# Designing a nanobody against a DUF6429 domain-containing protein

One lysine gives this site its character. It stands on a helix of the target, a bacterial DUF6429 domain-containing protein, and in the starting model the first and third loops of the nanobody and its framework all meet there. Around it lie acidic residues and a greasy helical surface, so a binder has to satisfy charge and oil side by side. All structures and outcomes here are computed; nobody has measured whether any of these designs binds.

The target sequence is: MQKDKINMLTLLLLYLNSWEEKGYFEPVRRAWKGHDFDTLNKLEEEGLITQSKTAKSLFLTEKGIEVAKGLESLLNNLKVE

The starting nanobody is: QVQLQESGGGLVQAGGSLRLSCKASGITVSRTINTWYRQAPGKERELVALILKSGFILTVDSVKGRFTISRDNVQNTVYLEMNNLKPEDTAVYYCNAEPPKNLVEYWGQGTQVTVSS

Structure prediction before any mutation:
């Protein structure tokens, strides 16, 4: 289904635009929420991100980062020739 | 009480195949992210393959095309089919299940896979 591809591409975009914020125990990775609400809610249901209703940014979970890194490797194979 | 039990490991010659099983109890695998990790002696545990609650599958480049993760929701079991095995695949393989709503993850005991040249 094309929706799953959109969700995964959104996760990859979140990761690529994310920044590391130094935390109390370990750095956390955050990204801006400027994406479709239903897509972000689905990514959160999967356990890939964590949202706050009051913040303009979200956190990528450890699992979300693992998945995003795997998706990024596919992007590396898309070099223009 | 959640338990994950790996099985199906063993000794196999290079080029051979094995199918690992991870039988779950106390948790429904279709409601979790299911991941296979492996750890060779003296090395960090590494991701091999995962399957999301939605059914989306990610397989790392080093085993892509050779390993396939799947799950059977009736048997409540996660599988890792390993083909064209290489000596560098030698490791203890662990299954992992992570419910999306909390950061708790569950681990099996591991099953040894040894690939001889």
């Amino acid at each position: 289904m094309q929706k799953d591809k959109i969700n995964m591409l959104t996760l990859l975009l979140l990761y690529l635009n994310s920044w590391e914020e130094k935390g109390y125990f370990e750095p956390v990775r955050r990204a801006w929420k400027g994406h479709d609400f239903d897509t972000l809610n689905k990514l959160e249901e999967e356990g890939l991100i964590t949202q706050s209703k009051t913040a303009k940014s979200l956190f990528l979970t450890e699992k979300g980062i693992e998945v995003a890194k795997g998706l990024e490797s596919l992007l590396n194979n898309l070099k223009v020739e | 009480q959640v338990q994950l039990q790996e099985s199906g490991g063993g000794l196999v010659q290079a080029g051979g195949s094995l199918r690992l099983s991870c039988k779950a109890s106390g948790i429904t695998v279709s409601r979790t992210i299911n991941t296979w990790y492996r750890q060779a002696p003296g090395k960090e545990r590494e991701l091999v393959a995962l399957i999301l609650k939605s059914g989306f599958i990610l397989t790392v480049d080093s085993v892509k095309g050779r390993f396939t993760i799947s799950r059977d929701n009736v048997q409540n079991t996660v599988y890792l089919e390993m083909n064209n095995l290489k000596p560098e695949d030698t490791a203890v393989y662990y299954c992992n299940a992570e419910p999306p709503k909390n950061l708790v993850e569950y681990w099996g005991q591991g099953t040894q896979v040894t690939v001889s040249s």

Numbering runs sequentially along each chain and follows no antibody scheme. The lysine is the target's K63. In the starting model, binder residues I33, T35, Y37 and E98 contact it. The second loop, CDR2, covers the rest: K53 and S54 meet the target's E45 and E46, while L50, L52, F56 and L58 lie over its M8, L48, V67, G70 and L71. Each step below is compared with the best design so far.

## Step 1: S54I and E98I

S54, in CDR2, makes a backbone hydrogen bond to the target's E46. E98, in CDR3, rests against K63. Both become isoleucine.

The double variant ranks far lower, so the starting design stays in place. The model no longer gives a trustworthy pose, which leaves no new contacts to read. One inference is that a greasy side chain at 54 suits the acidic E46 poorly, but the pair cannot be separated.

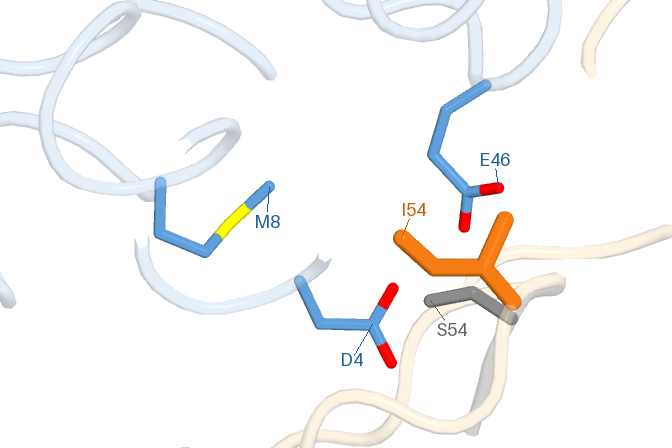
S54I beside the target's D4, M8 and E46, with the old side chain in gray, the new one in orange and target residues in blue. Here and below, any dashes link polar atoms that lie close in one sampled model; a bond that most other predictions lack is treated as absent in the text.

## Step 2: T35A, L52M and L58R

T35, in CDR1, hydrogen-bonds to the target's K63. In CDR2, L52 packs against M8 and L48, and L58 against G70. The substitutions shorten the first, swap the second for a flexible thioether and give the third a positive charge.

This variant is strongly disfavored by the calculation and is not kept. Its placement on the target is too uncertain to interpret. Alanine cannot make the side-chain hydrogen bond of T35, which may contribute, though any of the three could be responsible.

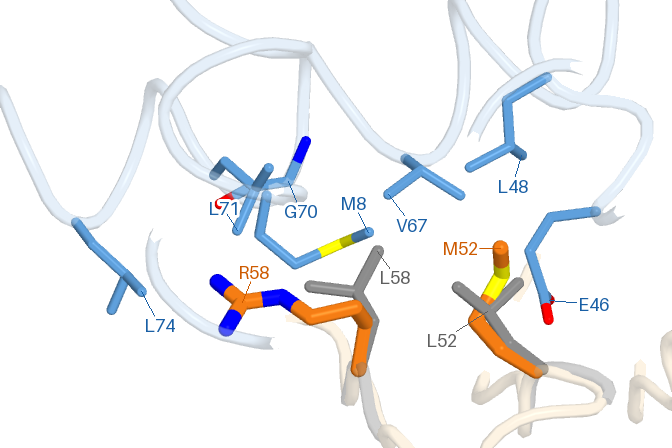
L58R and L52M laid onto the earlier design's pose, near the target's M8, L48, V67, G70 and L71.

## Step 3: S54Y and N96T

S54 again offers its backbone to the target's E46. N96, at the start of CDR3, has only marginal contact with K63. Serine becomes the much larger tyrosine, and asparagine becomes threonine.

By the score, the result is far inferior, and the starting design remains the reference. No dependable pose emerges. The bulk of tyrosine at a position held by a small residue is a plausible cause, but N96T came with it.

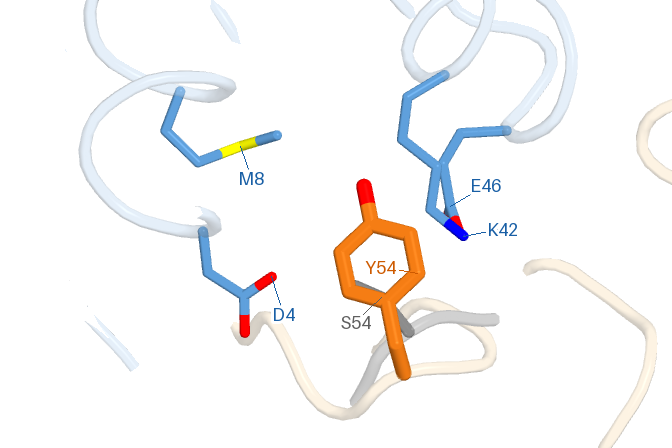
S54Y laid onto the earlier design's pose, near the target's D4, M8, K42 and E46.

## Step 4: L50Y, F56Y and N96T

L50 packs on the target's V67, and F56 covers M8 and L71; both belong to CDR2. Each becomes tyrosine, while N96, at the edge of K63, again becomes threonine.

The trio is expected to be a much weaker binder and is set aside. The prediction does not commit to a binding arrangement. Tyrosine brings a polar hydroxyl to two positions that face hydrophobic side chains, a likely mismatch, though the contribution of each substitution stays unknown.

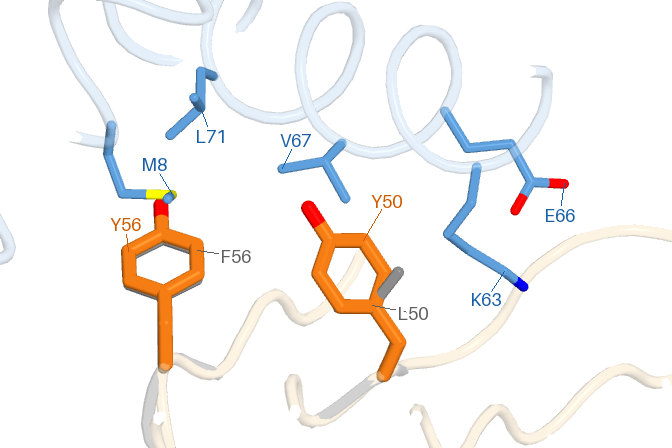
F56Y and L50Y laid onto the earlier design's pose, near the target's M8, K63, E66, V67 and L71.

## Step 5: P99V, L103Q and E105W

All three positions are in CDR3, and none has a lasting contact with the target. Proline becomes valine, leucine becomes glutamine, and glutamate becomes tryptophan.

This combination ranks higher and becomes the best design so far, carrying V99, Q103 and W105. Q103 now hydrogen-bonds to the target's T50 and packs on T61, while W105 lies against E62 and K63. V99 still touches nothing consistently. The likely gain is extra contact surface from the large aromatic and the polar glutamine, but the step does not divide the credit.

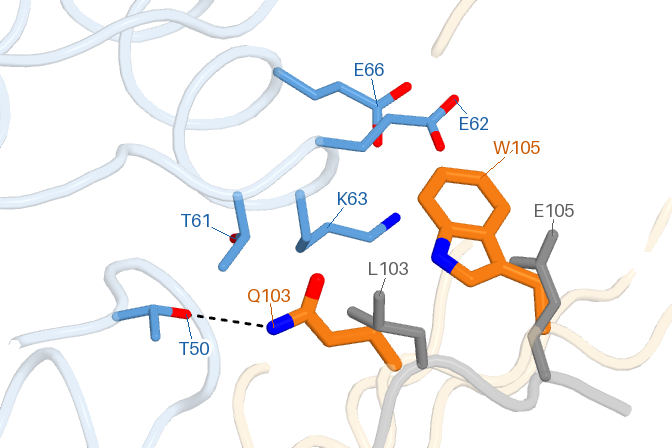
E105W and L103Q near the target's T50, T61, E62, K63 and E66.

## Step 6: R31N and E98L

R31, in CDR1, has no stable contact. E98, in CDR3, packs on the target's K63 with a side chain of opposite charge. They become asparagine and leucine.

The pair is favored by the calculation, and N31 and L98 join the best design so far. L98 still packs on K63, and N31 remains out of contact. Q103 trades its hydrogen bond to T50 for one to the backbone of G47. Leucine can presumably rest on the carbon portion of the lysine side chain without needing a charge, but the contacts do not show why that should be better.

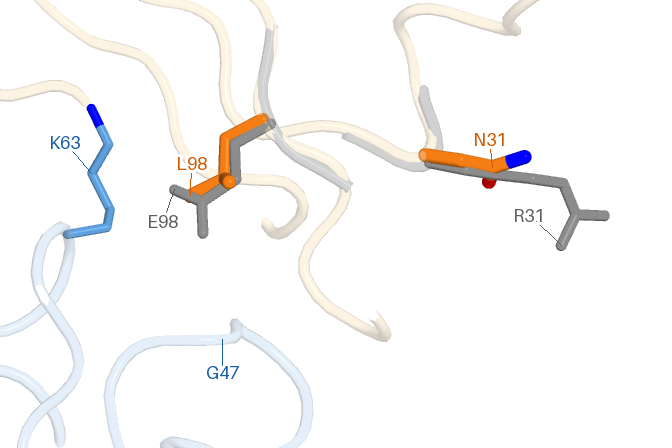
E98L and R31N near the target's G47 and K63.

## Step 7: I33P and K53Y

I33, in CDR1, packs on the target's K63. K53, in CDR2, makes a backbone hydrogen bond to E46. The first becomes the rigid proline, the second the aromatic tyrosine.

The calculation puts this variant far below the best design so far, which is unchanged. No pose can be relied on. K53Y removes a positive charge from an acidic neighborhood, a probable cost, yet I33P may be just as much to blame.

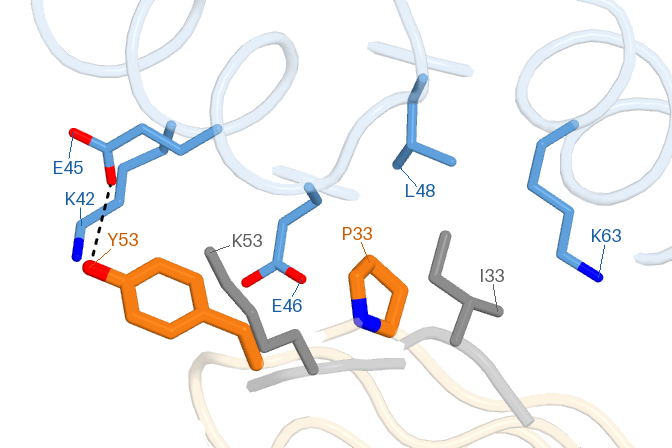
K53Y and I33P near the target's K42, E45, E46, L48 and K63.

## Step 8: K53S and L58M

K53 is at the same backbone contact with the target's E46, and L58, also in CDR2, packs on G70. Here lysine shrinks to serine, and leucine becomes methionine, which is still hydrophobic.

A much weaker binder is expected, and neither substitution is carried forward. Once more the model yields no reliable contacts. Serine lacks the positive charge that would suit E45 and E46, which may matter; the effect of L58M on its own cannot be told.

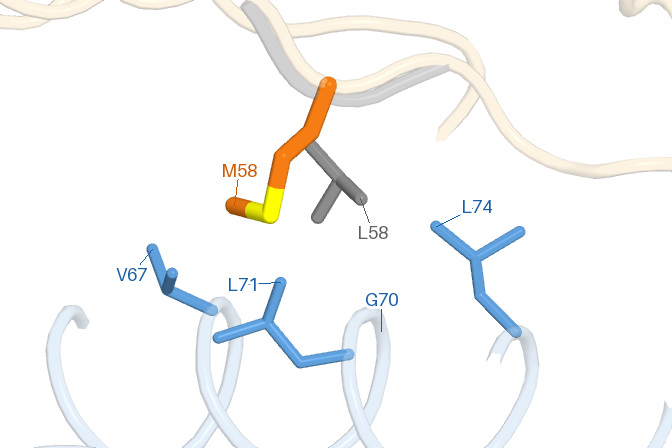
L58M laid onto the earlier design's pose, near the target's V67, G70, L71 and L74.

## Step 9: L52H and S54G

L52 packs on the target's M8 and L48. S54 now holds E46 through both its backbone and its side chain. Histidine replaces the leucine, and glycine the serine.

The variant is far inferior by the score, and the best design so far stands. Its pose is unresolved. Glycine has no side chain to keep the second hydrogen bond, and histidine is more polar than the leucine it replaces; either loss could count.

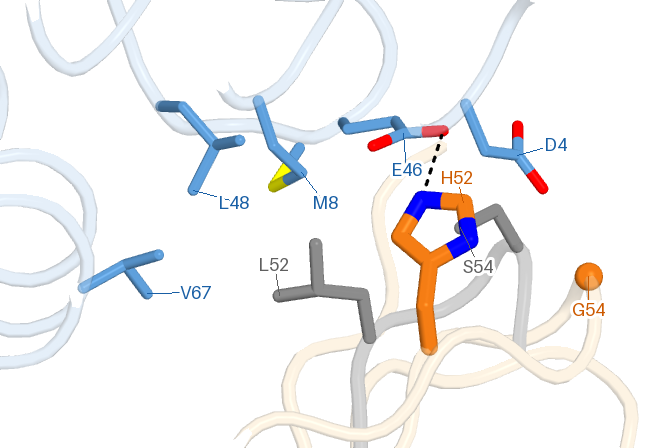
L52H and S54G near the target's D4, M8, E46, L48 and V67.

## Step 10: L52I and W105F

L52 is still against the target's M8 and L48, and W105 in CDR3 against E62 and K63. Both substitutions are conservative: leucine to its isomer isoleucine, tryptophan to the smaller phenylalanine.

Even so, the design ranks far lower and is dropped. This time contacts can be read: I52 has no lasting contact with the target, and F105 keeps K63 but not E62. The branched shape of isoleucine may fit less well than leucine, although the smaller ring at 105 changed at the same time.

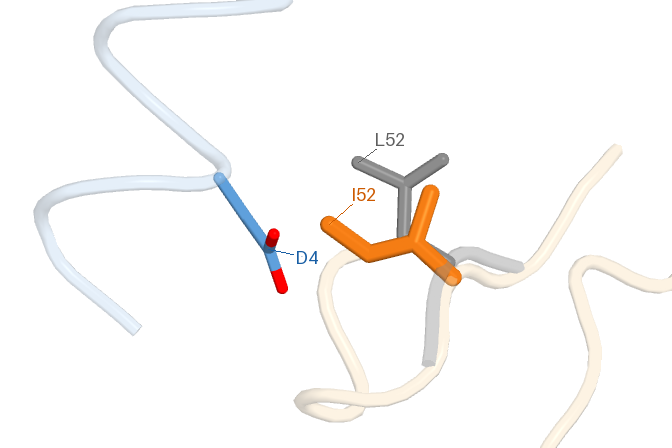
L52I near the target's D4, with the old binder laid onto the new pose.

## Step 11: L58Y and L98Y

L58 packs on the target's G70 from CDR2, and L98 on K63 from CDR3. Both leucines become tyrosine.

The outcome is a large drop in rank, leaving the best design so far as it was. The prediction supports no particular contacts. Tyrosine is bulkier and more polar than leucine, so one or both sites may be unable to take it, but this pairing does not say which.

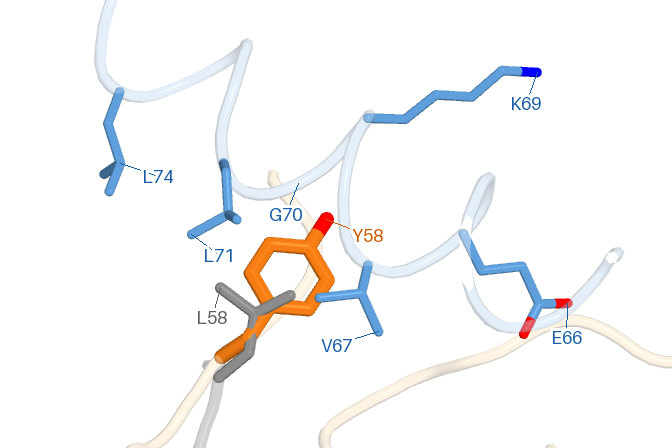
L58Y near the target's E66, V67, G70, L71 and L74.

## Step 12: I33V and P100T

I33 packs on the target's K63 from CDR1, and P100 on E46 from CDR3. Isoleucine loses one carbon to become valine, and proline becomes threonine, which has a hydroxyl.

The double variant is superior by the score, so V33 and T100 are carried forward. V33 keeps its place on K63. T100 hydrogen-bonds to the backbone of E45 and packs on E46 and G47. Elsewhere, L52 and K53 both gain packing on E46, and K53 also hydrogen-bonds to the backbone of E45. The new polar group at 100 probably helps, although I33V was not tested apart from it.

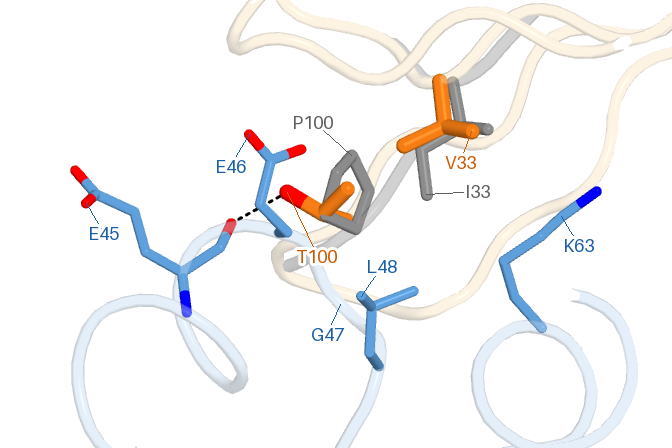
P100T and I33V near the target's E45, E46, G47, L48 and K63.

## Step 13: F56W, T59L and W105Y

F56, in CDR2, packs on the target's M8 and L71; nearby T59 only grazes L74; W105 covers E62 and K63. They become tryptophan, leucine and tyrosine.

The score hardly separates this variant from the best design so far, which is retained. W56 keeps both contacts and adds D4. L59 does no more than T59 did. Y105 loses E62 but hydrogen-bonds to the backbone of K63. Aromatic side chains appear interchangeable here to a degree, perhaps with small gains and losses offsetting each other.

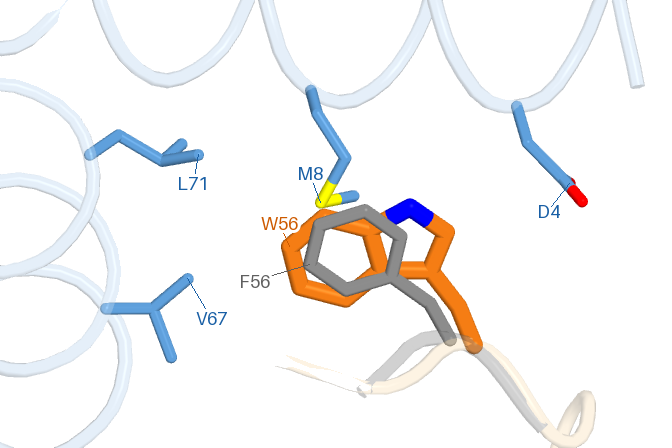
F56W near the target's D4, M8, V67 and L71.

## Step 14: L52D and L58R

L52 now packs on the target's M8, E46 and L48, and L58 on V67, G70 and L74. One leucine becomes negatively charged aspartate, the other positively charged arginine.

Heavily disfavored by the calculation, the pair is not adopted. No credible pose remains. Placing charges against largely hydrophobic surroundings is the likely fault, and aspartate would also face the like charge of E46.

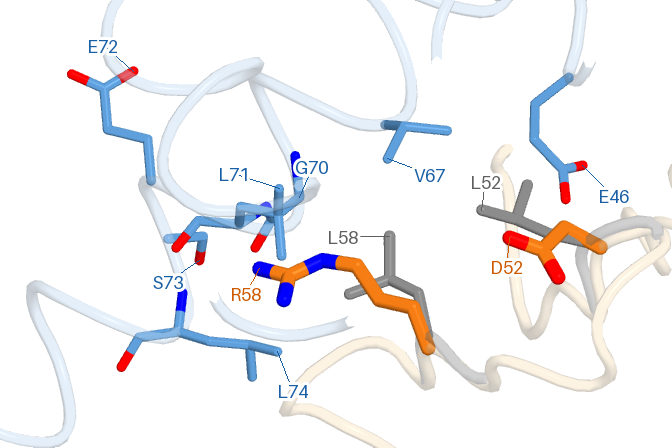
L58R and L52D laid onto the earlier design's pose, near the target's E46, V67, G70, L71 and L74.

## Step 15: T35W, S54N and W105D

T35 hydrogen-bonds to the target's K63, S54 holds E46 through backbone and side chain, and W105 packs on E62 and K63. The replacements are a large aromatic, a longer amide and an acid.

This variant ranks far lower, and the best design so far persists. W35 packs on K63, E66 and V67 but loses the hydrogen bond. N54 keeps only the backbone one. D105 forms a salt bridge with K63 yet gives up E62. L58 and N96 gain contacts with L71 and K63, while V33 loses K63 and L52 loses L48. The bulk of W35 may disturb its neighbors, but the contacts do not settle the cause.

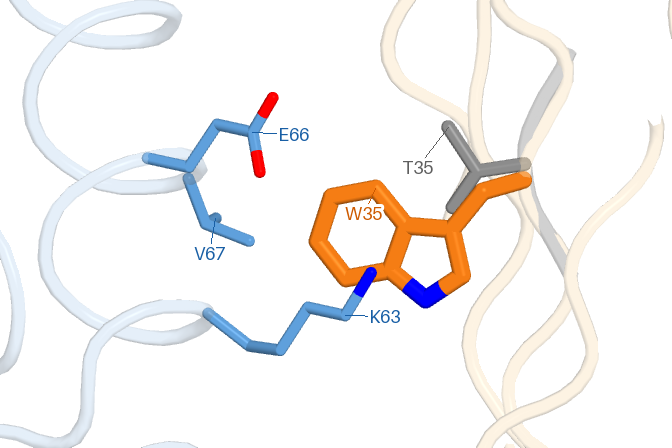
T35W near the target's K63, E66 and V67.

## Step 16: L52G and F56P

L52 packs on the target's M8, E46 and L48, and F56 on M8 and L71. Glycine and proline take their places in CDR2.

A far weaker binder is expected, and the substitutions are rejected. The model finds no pose worth reading. Glycine removes the hydrophobic side chain at 52 and proline the aromatic ring at 56, so lost packing is a reasonable explanation for the pair.

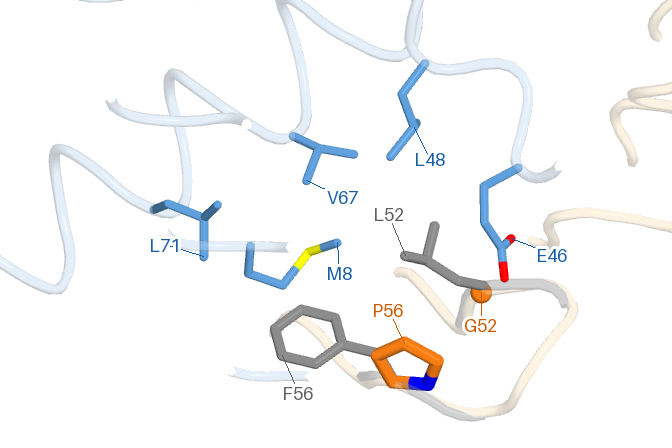
L52G and F56P laid onto the earlier design's pose, near the target's M8, E46, L48, V67 and L71.

## The overall best design

The design from step 12 remains the best overall and ranks far higher than the starting nanobody. It carries R31N, I33V, E98L, P99V, P100T, L103Q and E105W, and its predicted interface is confident.

The final sequence is: QVQLQESGGGLVQAGGSLRLSCKASGITVSNTVNTWYRQAPGKERELVALILKSGFILTVDSVKGRFTISRDNVQNTVYLEMNNLKPEDTAVYYCNALVTKNQVWYWGQGTQVTVSS

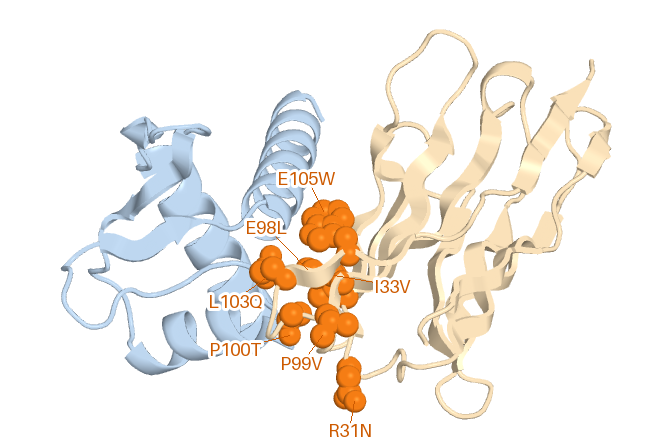
The whole final complex, with the target in pale blue, the binder in pale orange and the side chains that differ from the start as orange spheres.

## What this target wants from a binder

The predictions favor a CDR2 that is greasy where it meets the target's helices and polar where it meets E45 and E46. Position 52 is the most thoroughly probed: methionine, histidine, isoleucine, aspartate and glycine all appear in variants that fall far behind, so leucine is the safe choice, though each had a partner. Leucine at 58 has similar support against arginine, methionine and tyrosine. Position 56 wants an aromatic: phenylalanine serves, tryptophan appears tolerable, and tyrosine and proline occur only in poor combinations. L50 is best left alone, on thinner evidence.

Keep K53 and S54 at the acidic edge. No variant that altered either one held its rank, whether the new residue was small, large, greasy or polar, but none was tested alone.

Around K63, the predictions favor T35 for its hydrogen bond, a small branched aliphatic at 33, leucine at 98 and a broad aromatic at 105. Tyrosine at 105 looks workable; aspartate shows that a salt bridge to K63 does not by itself rescue a design. T100 and Q103 add polar contacts along E45, E46, G47 and T61. What to avoid is charge on the greasy face, bulk at 35 or 54, and proline at 33 or 56, all with the caution that substitutions made together cannot be fully untangled.